# Mutations in a nanobody designed against a DUF2019 domain-containing protein

The starting design is a nanobody that sits against a largely helical surface of a DUF2019 domain-containing protein from Eubacteriales. All structures and binding effects described here come from computation, not from measurement.

Target sequence: MEQVQRLIEEFITACMRLQESEEAGDYKTTNLQYDKLKKIRANLRTIGKHAFEEIIPLISNENIYVRYNAAFSIIPIEPEKARNTLNEIANSRGIIAFTSKMTLQEWDNGNLKFD

Starting nanobody: EVQLVESGGGLVQAGGSLRLSCVASGILIYNRALAWYRQPPGNERDWVATIGDDPPHYADSVKGRFTVSRDNAKNTLYLQMNSLEPEDTATYYCWDLQNYIWGQGTLVTVSS

Folding the sequences together gives this model.
């Protein structure tokens, strides 16, 4: 429980840093934060389904990068919620809207692979 | 660390051709969904092409003129751009959709 809470806090922090680095054009930091998010998802899966499901409420977070990464993460377990959230983000502005559009497009094309 | 590095951009006249490369390190590109996108000066990013396990998919604006391919031995993604038009002027990026890894881009300028 304590470990899961720490991982969720790290998830949120990584998303906020991701937004900062992406808006600054800092591709090195952006790539590092996406890698960190991948590792956080893997750790949550290792703990168990209940731990991974703690990502689900983050689709309602105030930060759009938190919402995007949460929606992406939960595609395998809550696909309808993920799609709705990704569509809302895709209708916004900036790089994250483009990223969300690409995620939806490649999901529909069968090109996304989930661990 | 996983890195994607684009190259092959430059100045070309309309009707010309260029071949862009995206060299991956830290991962194997085998069986990954990789994409090309572009950002025209002062405009939003546009999707160009994606290659995954299935045959490649292309944006309508480039279909028939651009070809995406990969060379697993060189761990490299290619974009062959033929019949280039001034509207193709943009910074071109490769992207690993599964790991969300972005390259730094390579500039293509197509003059009249």
């Amino acid at each position: 429980m304590e470990q899961v809470q720490r991982l969720i806090e790290e998830f949120i922090t990584a998303c906020m840093r991701l937004q900062e680095s992406e808006e600054a054009g800092d591709y090195k930091t952006t790539n590092l934060q996406y890698d960190k998010l991948k590792k956080i998802r893997a750790n949550l899966r290792t703990i168990g389904k209940h731990a991974f499901e703690e990502i689900i409420p983050l689709i309602s977070n105030e930060n759009i990068y938190v919402r995007y990464n949460a929606a992406f993460s939960i595609i395998p377990i809550e696909p309808e919620k993920a799609r709705n959230t990704l569509n809302e983000i895709a209708n916004s502005r900036g790089i994250i809207a483009f990223t969300s559009k690409m995620t939806l497009q490649e999901w529909d094309n069968g090109n996304l692979k989930f661990d | 660390e996983v890195q994607l590095v684009e190259s092959g951009g430059g100045l070309v006249q309309a009707g010309g051709s260029l071949r862009l490369s995206c060299v991956a390190s830290g991962i194997l590109i085998y069986n990954r969904a990789l994409a090309w996108y572009r950002q025209p000066p002062g405009n939003e990013r546009d999707w160009v092409a994606t290659i995954g396990d299935d045959p490649p998919h292309y944006a309508d604006s480039v279909k028939g003129r651009f070809t995406v391919s990969r060379d697993n031995a060189k761990n490299t993604l290619y974009l062959q751009m033929n019949s280039l038009e001034p509207e193709d002027t943009a910074t071109y990026y490769c992207w690993d959709l599964q790991n969300y890894i972005w390259g730094q881009g390579t500039l293509v300028t197509v003059s009249s």

Numbering is sequential along each chain, with no antibody scheme applied. In the binder's CDR3 loop, Tyr100 lies among target Tyr34, Tyr68 and Phe72 and hydrogen-bonds to Tyr68 and Thr103. Framework residues Tyr37, Arg45 and Trp47 cover target Phe98 and Met102. All three CDR loops reach the target's Asn111–Lys113 loop. Each mutant is made from, and compared with, the best design so far, called the incumbent.

Mutant 1. Following T50V, H57R and N99T, predicted binding to the target is reduced. Originally, Thr50 in CDR2 hydrogen-bonds to target Glu106, His57 grazes Asn111, and Asn99 in CDR3 hydrogen-bonds to Lys38. Valine lacks threonine's hydroxyl, which may matter, but the mutant has no reliable pose in which to check.

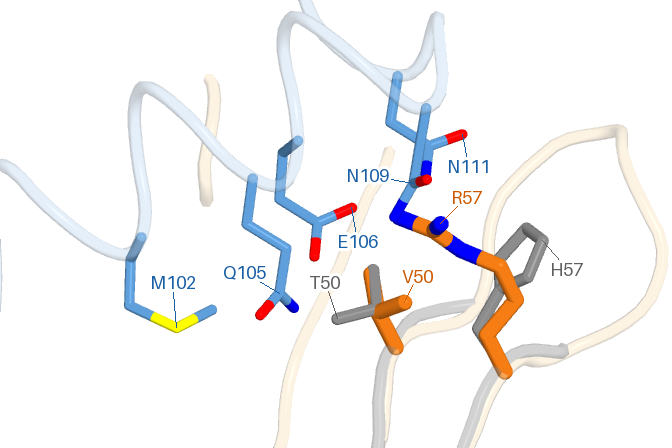
T50V and H57R overlaid on the earlier pose near target Glu106 and Asn111, with old side chains gray, new ones orange and target residues blue. Only one of the repeated predictions is pictured each time, with dashes for its possible hydrogen bonds; the text follows the consensus of the predictions, so the two can differ.

Mutant 2. Per the model, combining N31G, G52L and L97K probably lowers affinity. In the incumbent, the backbone of CDR1's Asn31 bonds to target Lys113, CDR2's Gly52 brushes Asn111, and CDR3's Leu97 rests against Glu106. Lysine could in principle pair with that glutamate, but no dependable binding arrangement emerges.

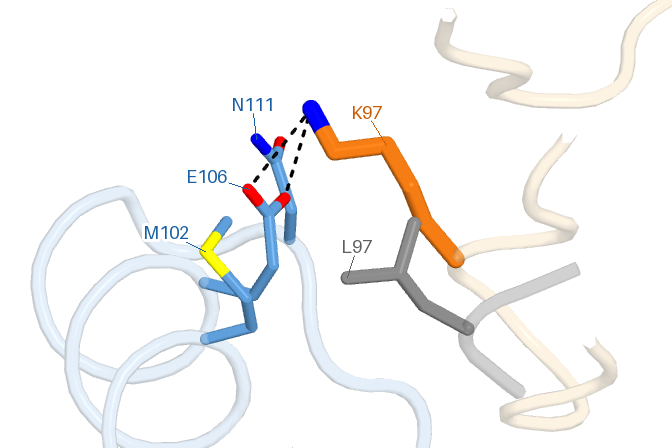
L97K with target Met102, Glu106 and Asn111.

Mutant 3. Given N31D, G52D and L97F, the model would expect diminished binding. The same positions now carry two acids and an aromatic ring, and the pose is uncertain. Asp52 might be repelled by target Glu106, although its effect cannot be separated from the others.

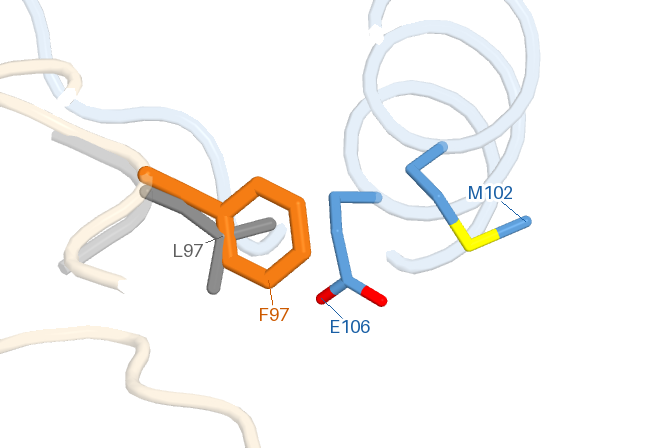
L97F beside target Met102 and Glu106.

Mutant 4. Together, H57Q, W95I and Q98Y lower predicted affinity. In the incumbent's CDR3, Trp95 lies against target Met102 and Gln98 against Lys113. Isoleucine offers much less packing surface than tryptophan, a possible cost, but the new contacts cannot be assigned.

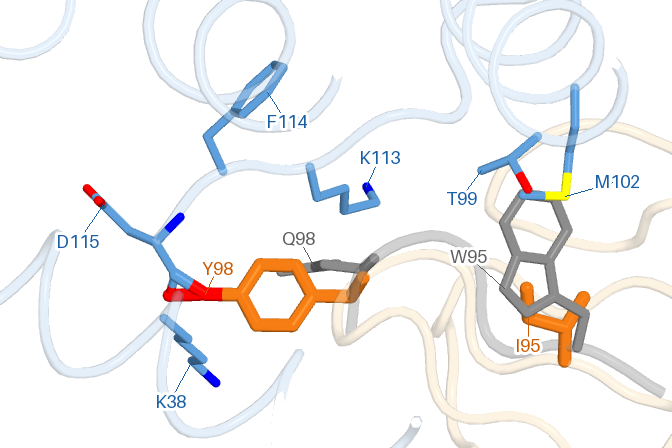
Q98Y and W95I with target Thr99, Met102 and Lys113.

Mutant 5. With A33G, G52I and I101R, the binder is predicted to grip the target less well. Ala33 in CDR1 and Gly52 originally meet target Asn111, while Ile101 in CDR3 just reaches target Asn31. Removing a methyl group and adding branched bulk may spoil the fit around Asn111, though the model settles on no pose.

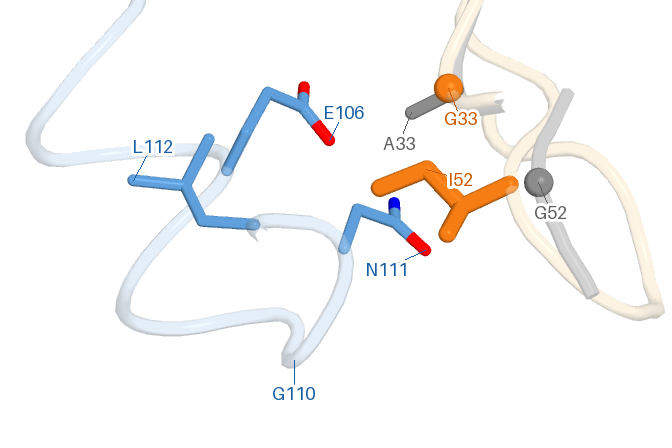
G52I and A33G overlaid on the earlier pose near target Asn111 and Leu112.

Mutant 6. Against the target, the N31D, G52N, L97N variant performs worse than the incumbent in the calculation. Asn97 puts a small polar group where leucine packs against target Glu106. The placement is again unreliable, so no single mutation can be blamed.

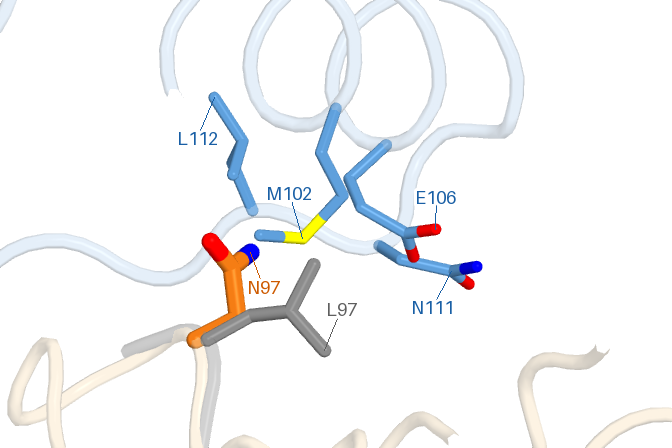
L97N with target Met102, Glu106 and Leu112.

Mutant 7. Following T50P, D53S and N99G, modelled binding is reduced. These remove the side chains that hydrogen-bond to target Glu106 and Lys38, along with the salt bridge from CDR2's Asp53 to Lys113. Proline and glycine also alter backbone flexibility. Any of these could explain why no clear pose forms.

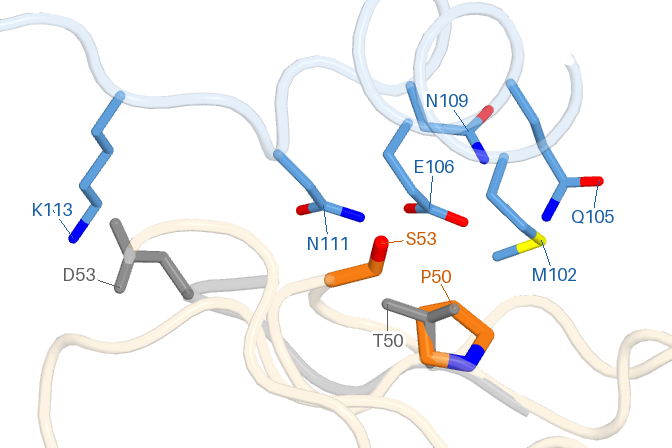
T50P and D53S overlaid on the earlier pose near target Glu106 and Lys113.

Mutant 8. Per the model, G52R alone probably lowers affinity. A long, positive side chain replaces a glycine that hardly touches target Asn111, and the pose becomes uncertain. In this setting, arginine may crowd the target loop or be repelled by Lys113.

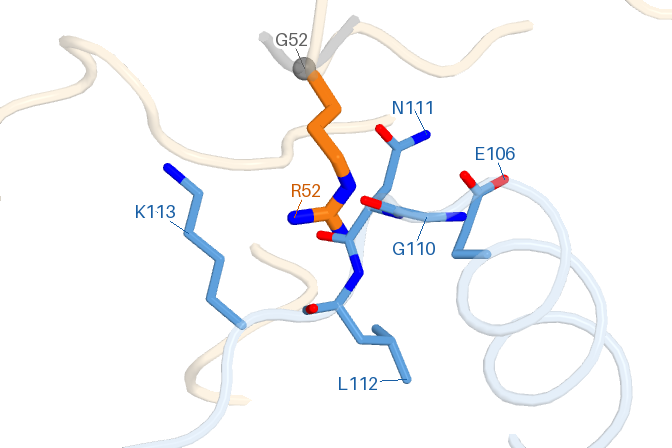
G52R overlaid on the earlier pose near target Glu106, Asn111 and Lys113.

Mutant 9. Given D53L, the model would expect diminished binding. Leucine is similar in shape to aspartate but cannot form its salt bridge with target Lys113. No trustworthy pose remains, suggesting that this charge pair helps hold the starting design in place.

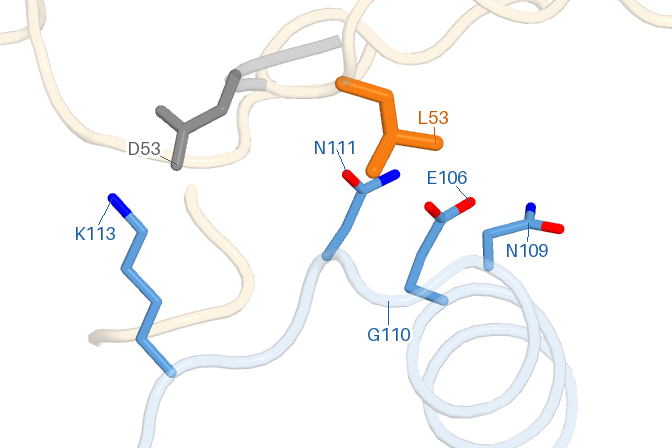
D53L overlaid on the earlier pose near target Asn111 and Lys113.

Mutant 10. The combination of W95S, L97D and Q98L lowers predicted affinity. It alters the CDR3 residues lying against target Met102, Glu106 and Lys113, respectively. Serine gives up a large ring and aspartate brings like charge toward Glu106. Both are plausible costs, but the complex is too uncertain to confirm them.

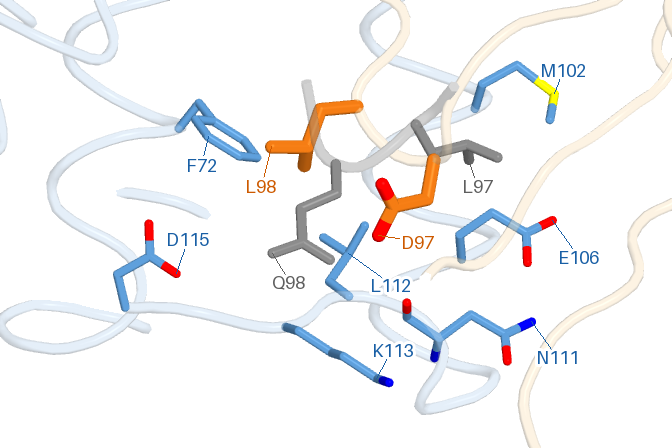
L97D and Q98L with target Glu106, Leu112 and Lys113.

Mutant 11. With Q98D, the binder is predicted to grip the target better. Asp98 keeps glutamine's packing against target Lys113 and adds a hydrogen bond to its backbone. Elsewhere, binder Arg45 gains contact with Ile95, and His57 gains hydrogen bonds to Glu106 and Asn109. The shorter, acidic side chain appears to suit the lysine-bearing loop. This mutant becomes the incumbent.

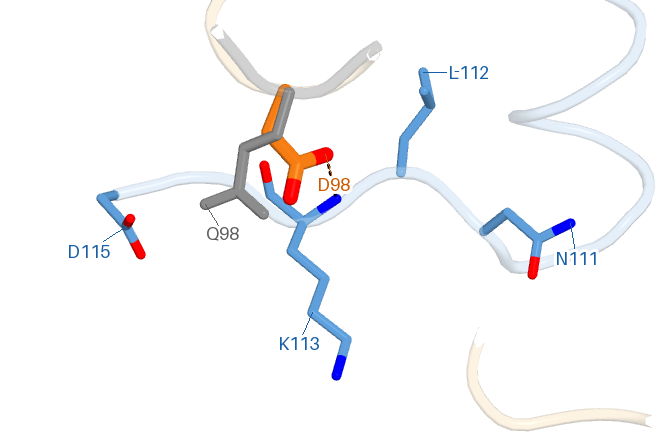
Q98D beside target Asn111, Leu112 and Lys113.

Mutant 12. Against the target, the G52A, D98Y, I101V variant is computed to perform far worse than the incumbent. Tyrosine displaces the aspartate bonded to the backbone of target Lys113, and valine shortens a side chain now packed against target Asn31. Losing Asp98 is a plausible cause, but the mutant cannot be placed reliably.

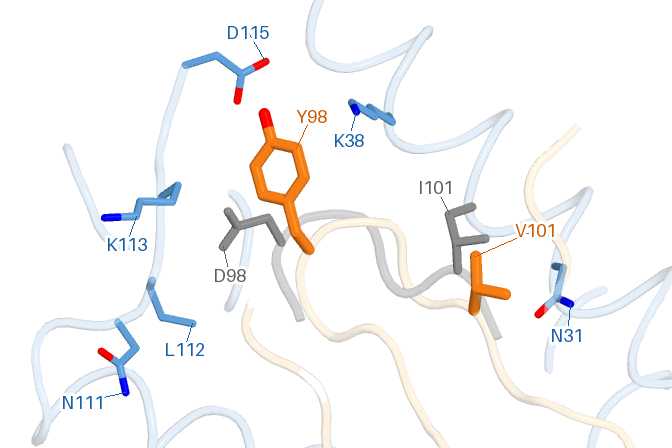
D98Y and I101V with target Asn31 and Lys113.

Mutant 13. Following A33H, D98K and Y100L, predicted binding is greatly reduced. Histidine adds bulk by target Asn111, lysine brings like charge toward Lys113, and leucine lacks the ring and hydroxyl that engage Tyr34, Tyr68, Phe72 and Thr103. With no credible pose, their separate costs are unknown.

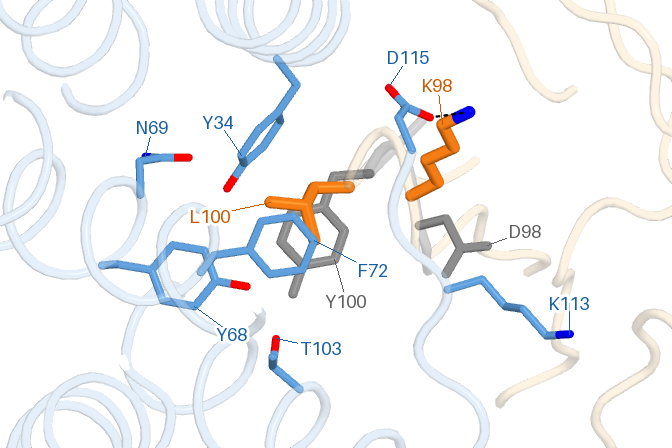
Y100L and D98K with target Tyr34, Tyr68, Phe72 and Lys113.

Mutant 14. Per the model, combining N31Q, T50Y and I101L probably leaves affinity about the same. Gln31 only grazes target Lys113, losing the backbone bond, while Leu101 still contacts target Asn31. Tyr50 keeps a hydrogen bond to Glu106 and adds packing against Met102 and Gln105. The pose shifts: binder Asp53 trades its salt bridge for a hydrogen bond to Asn111, Ala33 and Ala35 gain contacts, and Arg45 and Trp47 leave Phe98 and Met102. Gains and losses seem to cancel, and the incumbent stays.

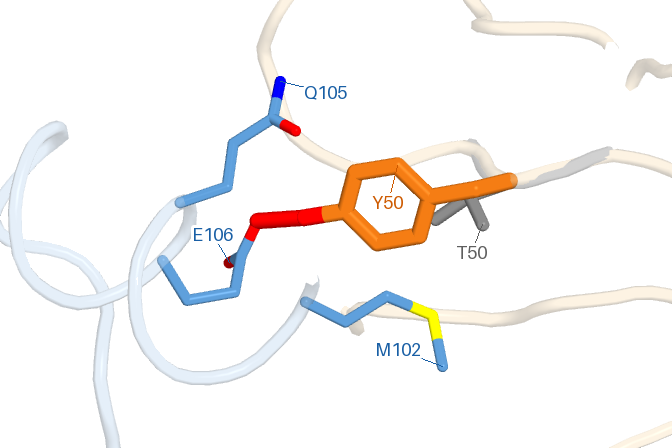
T50Y near target Met102, Gln105 and Glu106, with the earlier binder overlaid on the new pose.

Mutant 15. Given Y100K, the model would expect diminished binding. Lysine still lies against target Tyr34 and Tyr68, but loses Phe72 and the hydrogen bonds to Tyr68 and Thr103. The binder shifts, gaining some contacts while losing others, including Thr50's bond to Glu106. A flexible, charged chain seems a poor substitute for tyrosine in this aromatic cluster.

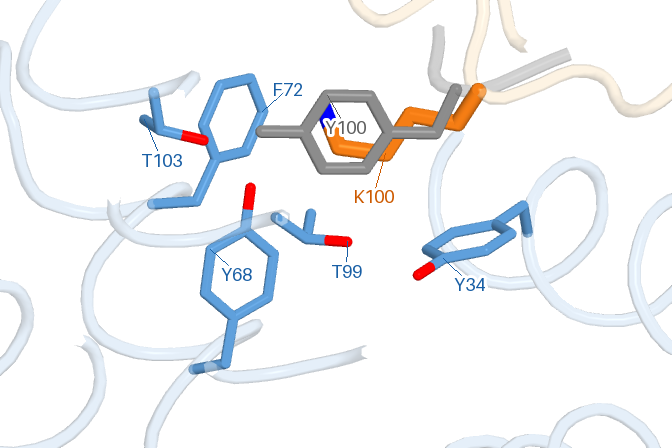
Y100K among target Tyr34, Tyr68, Phe72 and Thr103.

Mutant 16. Together, A33I, H57S and I101V sharply lower predicted affinity. Isoleucine may crowd target Asn111, serine is probably too short for His57's bonds to Glu106 and Asn109, and valine offers target Asn31 less surface. No firm pose is available to test these explanations.

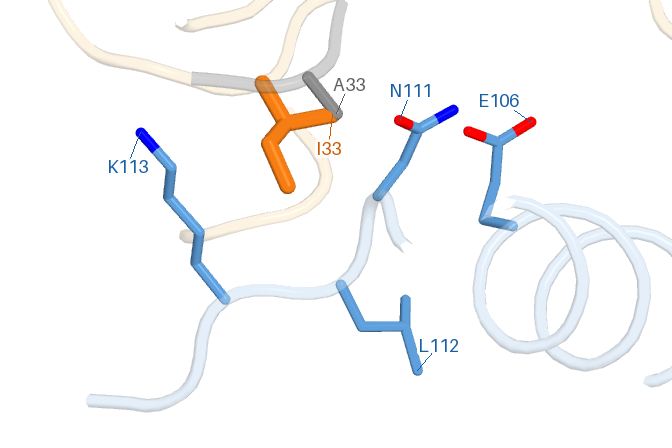
A33I near target Glu106, Asn111 and Leu112.

Mutant 17. With R32N, G52R and L97F, the binder is predicted to grip the target far better. In CDR1, Arg32 has no steady contact, whereas Asn32 hydrogen-bonds to target Lys113. Arg52 forms a salt bridge with Glu106 and packs against Asn111, despite lying near the like-charged Lys113. Phe97 extends leucine's Glu106 contact to Met102, Thr103 and Leu112. As the pose shifts, binder Asp98 gains a salt bridge to Lys113 and Trp95 meets Tyr34. Thr50 reaches Met102 but loses its Glu106 bond, and Arg45 and Trp47 leave Phe98 and Met102.

G52R fares worse alone in mutant 8, as does L97F with other partners in mutant 3, so context evidently matters. Removing Arg32 and having Asp98 may offset the added positive charge, but no mutation can be credited individually. All three are kept.

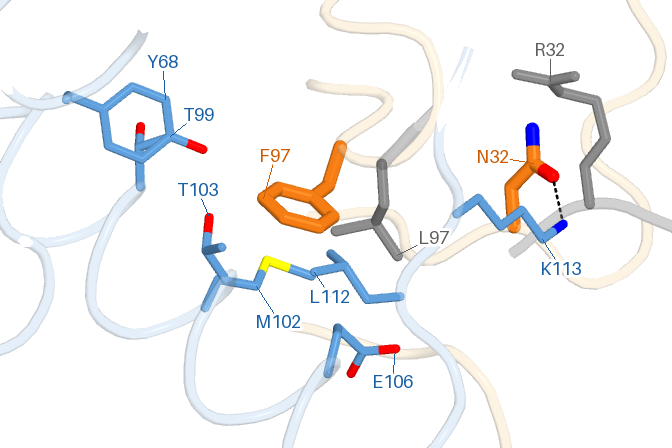
L97F and R32N with target Met102, Thr103, Glu106, Leu112 and Lys113.

The best design overall is mutant 17, carrying R32N, G52R, L97F and Q98D. Its modelled interface is confident, and its predicted binding is far better than that of the starting design.

Final nanobody: EVQLVESGGGLVQAGGSLRLSCVASGILIYNNALAWYRQPPGNERDWVATIRDDPPHYADSVKGRFTVSRDNAKNTLYLQMNSLEPEDTATYYCWDFDNYIWGQGTLVTVSS

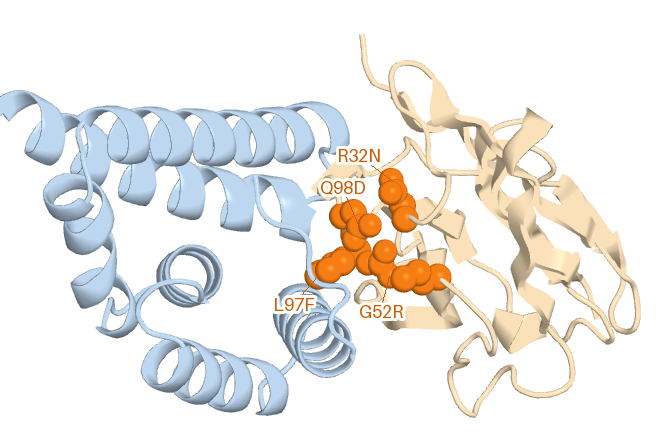
The whole final complex, with the target pale blue, the binder pale orange and the mutated side chains as orange spheres.

The predictions favor acidic and polar partners for target Lys113. Aspartate at binder position 98 is the only gain isolated by a single mutation. Asparagine at 32, arginine at 52 facing Glu106, and phenylalanine at 97 spanning Met102, Thr103 and Leu112 are supported as a set alongside it. Tyrosine is favored at 100, against target Tyr34 and Tyr68. Other aromatics complete the final interface, with binder Trp95 on Tyr34, Tyr37 and Trp47 on Phe98, and Trp102 on Glu22, Thr30 and Ile95. Position 50 appears to accommodate threonine or tyrosine.

The predictions disfavor lysine at 100 and, in the starting design, leucine at 53 or arginine at 52 on its own. Replacing Ala33, shrinking Trp95 and removing Asp98 also accompany weaker predicted binding, although only in combinations that leave their individual effects uncertain.